Client: My target is a Nocardia protein containing a resolvase/invertase-type recombinase catalytic domain. Its sequence is: MTKLLPLAYGYLRMDLVDDGDRAEQQITQAAQHLGFQMAAVFREHSPETIVPTAYLDLVCECCRADAHTVIAAPGHLSGMTVPQTVLLDMLATRARAHVREVTL

My starting design is a 90-residue minibinder: PSELEKYTLKAAKEFFEYLKEKFENEPSMSDEEAFMAIMKFDLFIKYLKDNPNYDKEAVEQYEEVENHFEQYADEKITYEELKEKVLPLI

Co-folded model of the target and the binder:
């Protein structure tokens, strides 16, 4: 019965964390604390490209699963070659999803 | 023209070549592949429109191609129809 939480997906900038597995664990625990079931975490390795694959996979999965919440650490959607406003707009328009920032 | 516009036009051209090869060599496209194409065109269009003097011809081209992929993903057209509609545009 306690497994009927709404789904969330995670997004991690691997260039911004020291230990990817620990960071993933931390945002997963934060999602649970916020009342979400973390369905998967997408690890971005190419923030400098104009086609960041992990971000695109994230949007696709949110659409496929009809999930509307993305969990990310502060700054993880900033400083990419793709402007943050474009990243947020695409999540909103394509997946009807928004970002919840959680401190690691 | 901005740096983002230059990179976008180049990336779109490379993606068009990928699509031509895919249409020639593969008999179908999965729902995931079609959705990824839609997402890439979404990005390309948004990047171009970030410049108020954007290349309107490119945006119209990308929007038309994207629409055909959306119809394919919605099962409104077949893979063969997708190829027939997209190839002349790229």
């Amino acid at each position: 019965m306690t497994k009927l939480l709404p789904l969330a997906y995670g997004y991690l900038r691997m260039d911004l964390v020291d230990d990817g597995d620990r960071a993933e664990q931390q945002i997963t625990q934060a999602a649970q604390h916020l009342g979400f079931q973390m369905a998967a975490v997408f690890r971005e390795h190419s923030p400098e490209t104009i086609v960041p694959t992990a971000y695109l996979d994230l949007v696709c999965e949110c659409c496929r699963a009809d999930a509307h919440t993305v969990i990310a650490a502060p700054g993880h959607l900033s400083g990419m070659t793709v402007p943050q406003t474009v990243l947020l707009d695409m999540l909103a328009t394509r997946a009807r999803a928004h970002v919840r920032e959680v401190t690691l | 023209p901005s740096e983002l516009e230059k990179y976008t036009l180049k990336a779109a051209k490379e993606f068009f070549e990928y699509l031509k090869e895919k249409f020639e060599n593969e008999p179908s496209m999965s729902d995931e592949e079609a959705f990824m194409a839609i997402m890439k065109f979404d990005l390309f269009i948004k990047y171009l429109k970030d410049n108020p003097n954007y290349d309107k011809e490119a945006v119209e081209q990308y929007e038309e191609v994207e629409n055909h992929f959306e119809q394919y993903a919605d099962e409104k057209i077949t893979y063969e129809e997708l190829k027939e509609k997209v190839l002349p545009l790229i």

How does it sit on the target?

Consultant: The structures are predicted, and every binding verdict is computed from them, not measured. The binder leads with helix 2. Its F35, M36, M39 and L43 cover a hydrophobic patch made of target L56, V59, C60, C63 and M90, while its K40, F44 and Y47 meet the target loop carrying I50 and V51, helped by Y7 and A11 from helix 1. Binder D42, with E66 and E70 from helix 3, forms salt bridges to target R94, and binder K46 pairs with target D89.

Client: Compare each mutant with the parent, meaning the best design so far. Can the K40M mutant out-bind it?

Consultant: No, it is predicted to fall short. Binder K40, in helix 2, rests against target V51. With methionine there, the binder cannot be placed reliably, so no contacts are available to explain the loss.

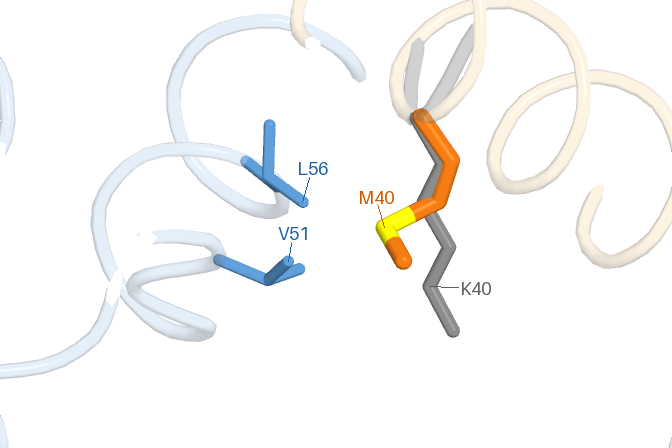
K40M is overlaid on the parent's pose near target V51 and L56, with the old side chain gray, the new one orange and target residues blue. Here and below, any dashes link polar atoms that lie close in one sampled model; the discussion ignores those that don't recur across predictions.

Client: Is T8L a favourable substitution for binding?

Consultant: It is predicted to be neutral. In helix 1, threonine only grazes target I50, whereas leucine packs against it. Other contacts shift both ways, including loss of the hydrogen bond from binder Y47 to the target I50 backbone, so the effects may cancel. T8 stays.

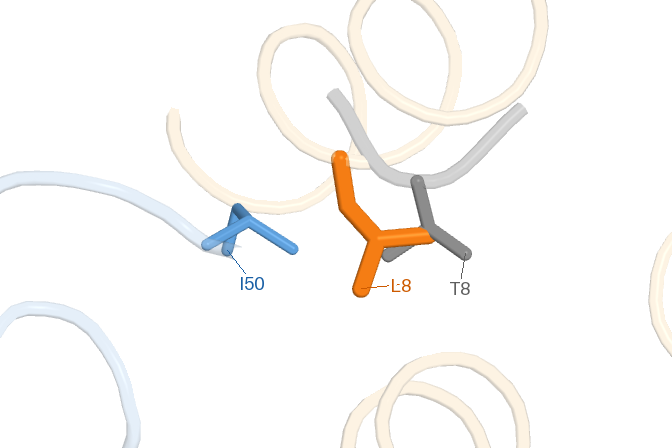
T8L is shown beside target I50.

Client: So if I introduce E70D, does binding go down?

Consultant: No, predicted binding holds steady. The shorter aspartate loses the salt bridge from helix 3 to target R94. That bridge seems dispensable, perhaps because binder D42 and E66 already engage the arginine. The parent keeps E70.

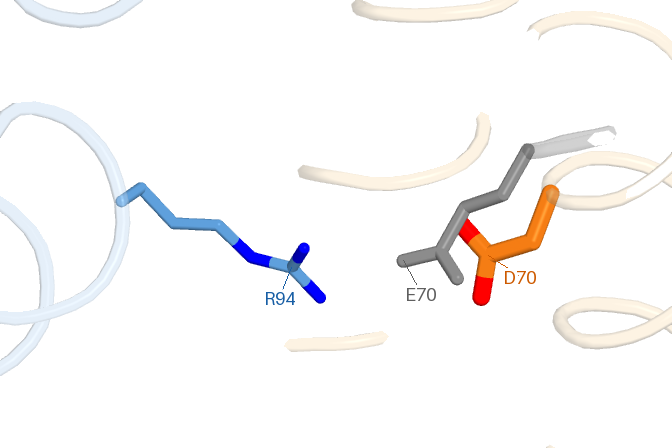
E70D is shown with target R94.

Client: Should D50L be avoided?

Consultant: No, it greatly boosts predicted binding. Binder D50, in helix 2, has no stable contact with the target, but leucine settles against target P83 and V86. Replacing a charge with a nonpolar side chain probably lets the helix cover this hydrophobic spot. This mutant becomes the parent.

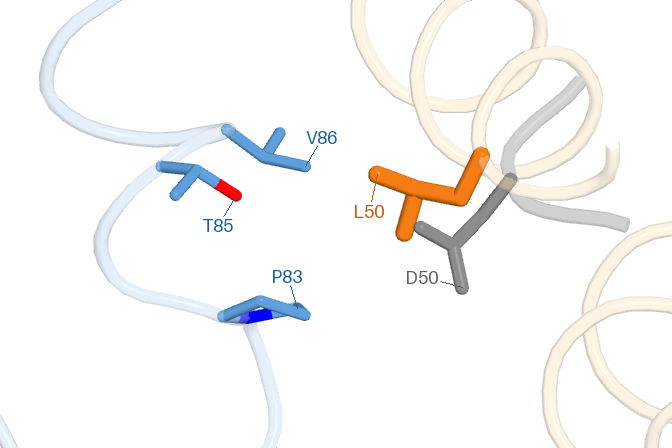
D50L is shown with target P83, T85 and V86.

Client: Briefly: L50N and binding?

Consultant: It impairs modelled binding. Asparagine gives up the leucine's contacts with target P83 and V86. Since it is uncharged, the benefit of leucine seems to involve hydrophobic packing beyond simply removing the acid. L50 stays.

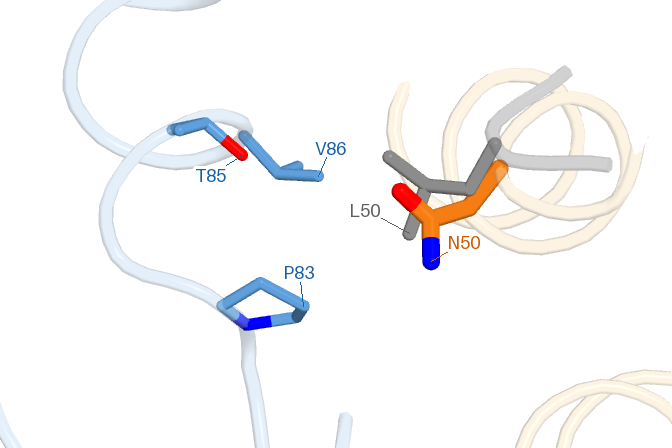
L50N appears beside target P83, T85 and V86.

Client: Does I38V improve the binder's affinity for the target?

Consultant: Yes, predicted affinity improves. Both isoleucine and valine at this helix 2 position only brush target R94, so direct contacts don't explain it. Binder M36 gains contact with target C60, which may reflect a small adjustment of the helix. V38 joins L50 in the parent.

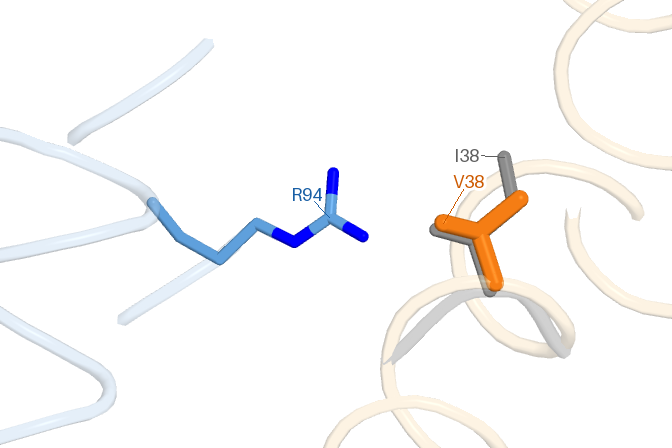
I38V is shown near target R94.

Client: Can the K46N mutant out-bind this parent?

Consultant: No, it falls short in the prediction. From helix 2, binder K46 lies against target V86, D89 and M90, forming a salt bridge to D89 and a hydrogen bond to target T93. Asparagine keeps only the V86 contact, presumably lacking the reach and charge for the rest. K46 stays.

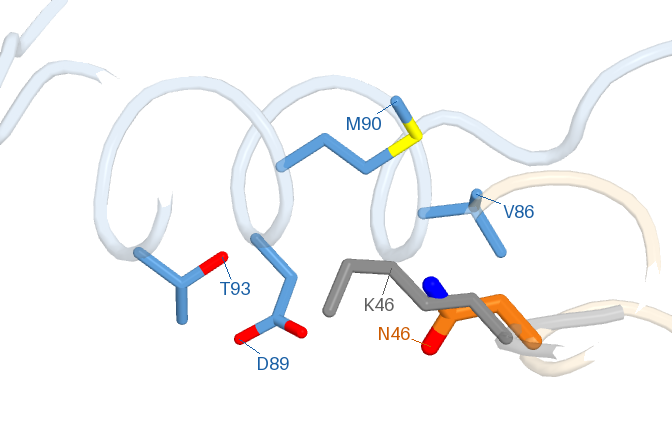
K46N is shown among target V86, D89, M90 and T93.

Client: Is M39T a favourable change?

Consultant: No, it is computed to be unfavourable. Binder M39, in helix 2, spans target C60, M90 and R94. Threonine touches target V59 and C60 but misses the other two, and binder E70 loses its salt bridge. A short, branched side chain probably cannot fill this space, so M39 stays.

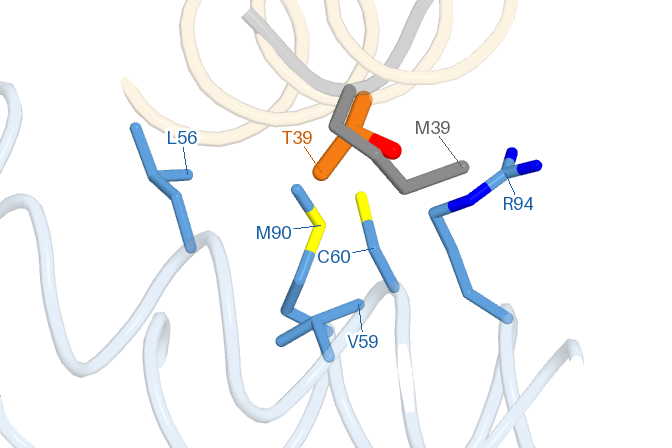
M39T is shown with target L56, V59, C60, M90 and R94.

Client: If I introduce T8E, does binding go down?

Consultant: No, it is expected to hold steady. Glutamate, like threonine, hardly reaches target I50. A few contacts with the target loops rearrange, but binder position 8 looks peripheral, tolerating both leucine and an acid. The parent is unchanged.

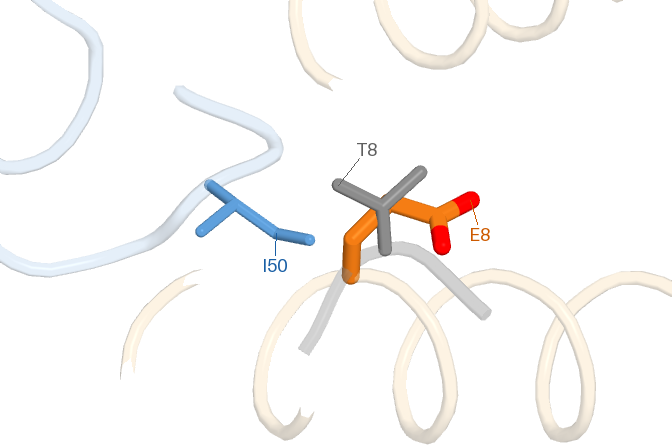
T8E appears next to target I50.

Client: Should Y7F be avoided?

Consultant: Not necessarily; the prediction is neutral. Either ring in helix 1 lies against target I50, which suggests that the tyrosine hydroxyl adds little. The parent keeps Y7.

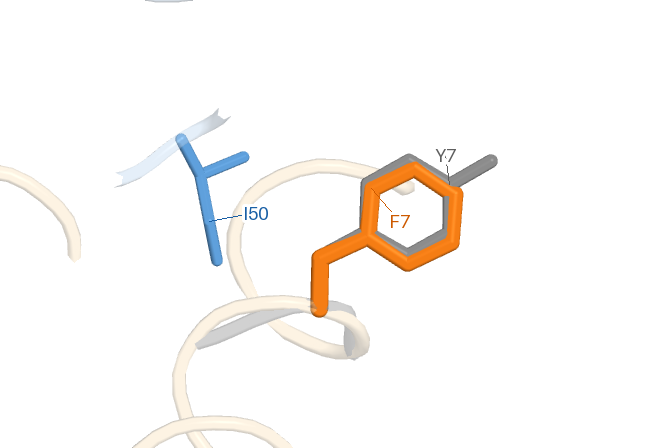
Y7F is shown with target I50.

Client: Briefly: K46L and binding?

Consultant: It impairs predicted binding. Leucine retains contact with target V86 but loses the lysine's links to target D89, M90 and T93. As asparagine does the same, the site appears to want a long side chain with a charged tip, and hydrophobicity is no substitute. K46 remains.

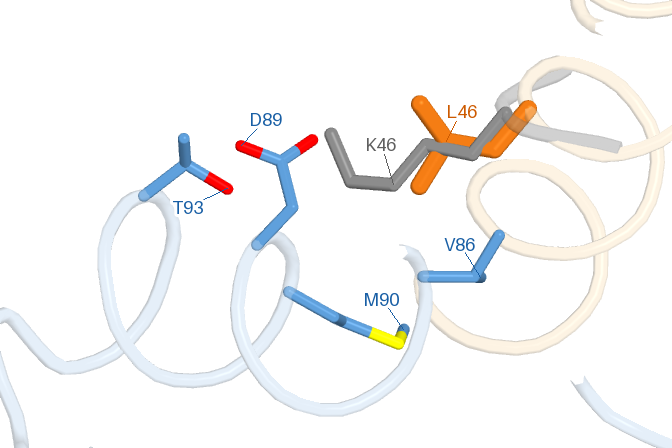
K46L appears with target V86, D89, M90 and T93.

Client: Does L50Q improve affinity?

Consultant: No, computed affinity drops. Glutamine still reaches target V86 but loses target P83, and its polar amide is probably a poorer match than leucine for that nonpolar pair. L50 is retained.

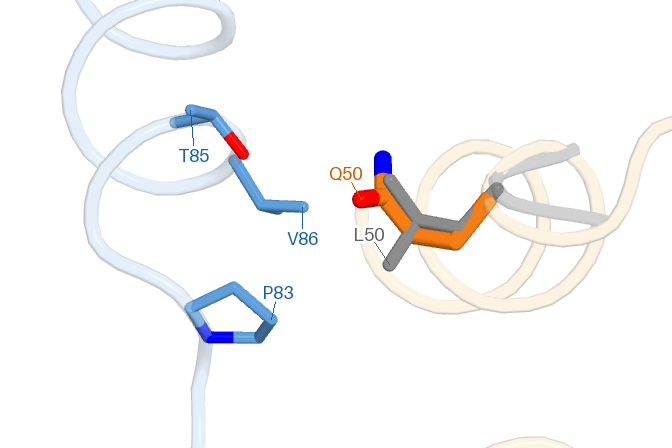
L50Q is shown near target P83, T85 and V86.

Client: Can the M39G mutant out-bind the parent?

Consultant: No, its modelled binding is weaker. Methionine's packing against target C60, M90 and R94 gives way to glancing contacts. Binder F35 also loses target C63, binder M36 loses target C60, and binder D42 loses its salt bridge. Glycine likely leaves a cavity and may loosen the helix. M39 stays.

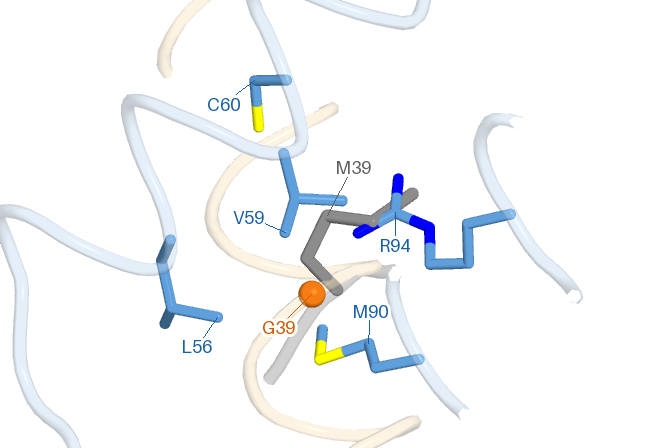
M39G appears among target L56, V59, C60, M90 and R94.

Client: Would A11I be favourable for binding?

Consultant: Neither favourable nor harmful, by the prediction. Alanine in helix 1 only skims target I50 in this parent, and isoleucine makes fuller contact. As with T8L, extra packing from this helix seems to earn little. A11 stays.

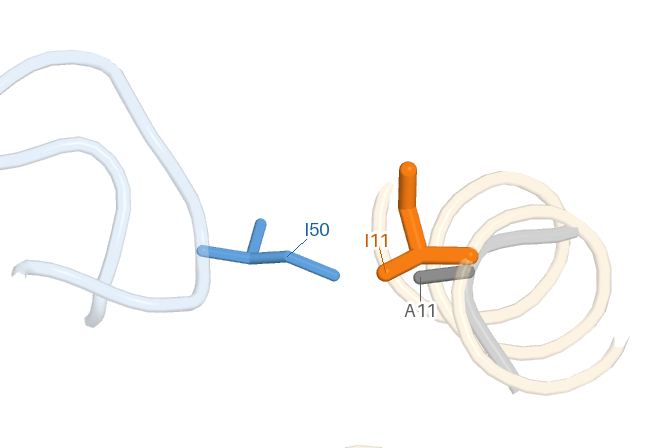
A11I is shown beside target I50.

Client: So if I introduce Y47R, does binding go down?

Consultant: Yes, predicted binding drops sharply. Binder Y47, in helix 2, sits among target I50, V82 and V86 and hydrogen-bonds to the I50 backbone. The arginine mutant has no trustworthy placement, so I can only infer that a charge is unwelcome in this hydrophobic cluster. It is not carried forward.

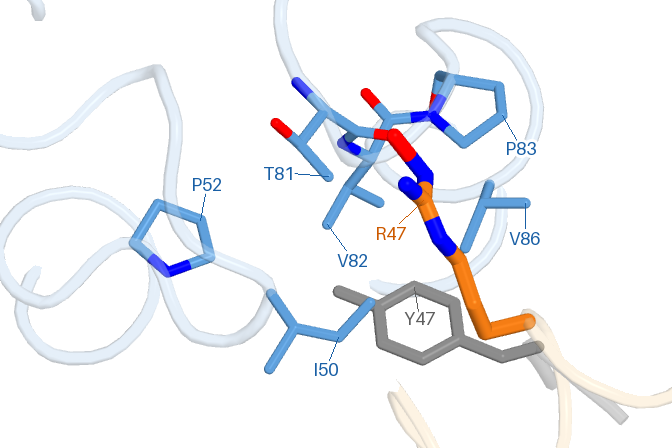
Y47R is shown with target I50, P52, T81, V82, P83 and V86.

Client: Should E70W be avoided?

Consultant: Yes, binding is predicted to drop. Tryptophan trades the salt bridge with target R94 for a marginal contact, and binder K46 loses its packing against target D89 and its hydrogen bond to target T93. E70D loses the same bridge harmlessly, so the bulky ring or the disturbance at K46 is the likelier cause. E70 stays.

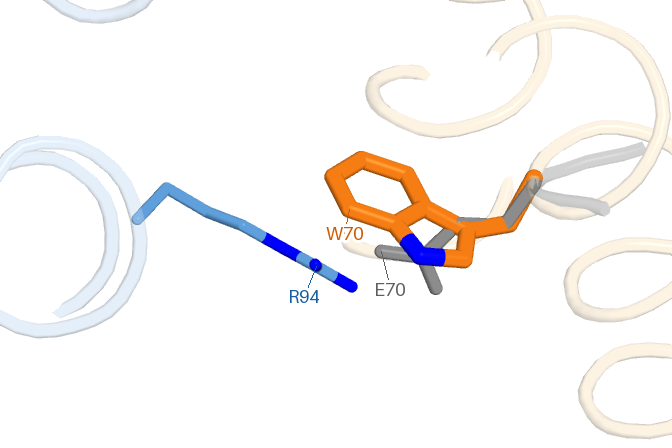
E70W appears beside target R94.

Client: Briefly: Y47I and binding?

Consultant: It improves predicted binding by a wide margin. Isoleucine gives up the backbone hydrogen bond but keeps the contacts with target I50, V82 and V86. Binder K40 gains target L56 and binder F44 gains target I50, though binder K46 loses target V86. A compact hydrophobic side chain may let helix 2 seat better. This mutant becomes the parent.

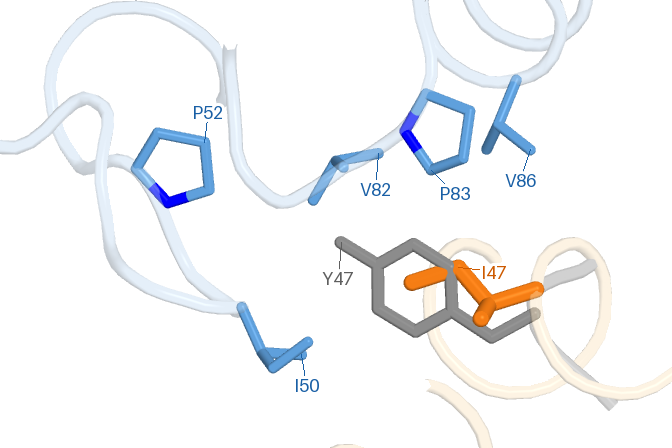
Y47I is shown among target I50, P52, V82, P83 and V86.

Client: Does M36K improve affinity for the target?

Consultant: No, expected affinity is steady. Binder M36, in helix 2, touches target L56, D57 and C60. Lysine keeps C60, loses L56 and forms a salt bridge with D57, apparently an even trade. M36 stays.

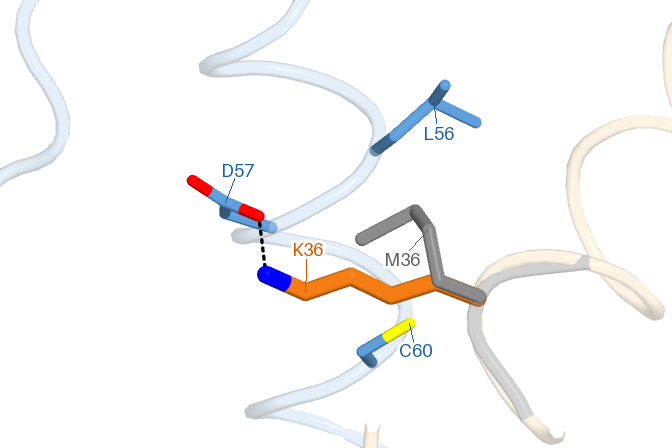
M36K is shown with target L56, D57 and C60.

Client: Which design is best overall?

Consultant: The one combining I38V, Y47I and D50L, which is predicted to bind far better than the start and has a confidently modelled interface. Its sequence is: PSELEKYTLKAAKEFFEYLKEKFENEPSMSDEEAFMAVMKFDLFIKILKLNPNYDKEAVEQYEEVENHFEQYADEKITYEELKEKVLPLI

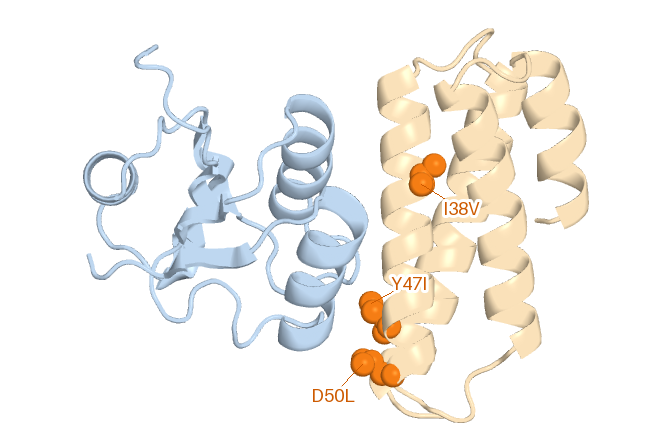
The whole final complex has the target in pale blue and the binder in pale orange, with the side chains changed by I38V, Y47I and D50L as orange spheres.

Client: What does this target want from a binder?

Consultant: The predictions favour a largely hydrophobic face along helix 2. On the binder, that means a long methionine at 39 reaching target V59, C60, M90 and R94, a compact isoleucine at 47 against target I50, V82 and V86, and leucine at 50 over target P83 and V86. Binder F35, L43 and F44 complete that face, though no mutant tests them. Valine is preferred to isoleucine at binder position 38, and lysine to methionine at 40, for unclear reasons.

Beside this face, the predictions favour a long, charged lysine at binder position 46, reaching target D89, M90 and T93. Binder D42 and E66, also untested, supply the salt bridges to target R94. Binder positions 7, 8, 11 and 36 tolerate the substitutions tried without benefiting. The changes to avoid in the binder, as modelled, are short side chains at 39, asparagine or leucine at 46, arginine at 47, polar or acidic residues at 50, and tryptophan at 70.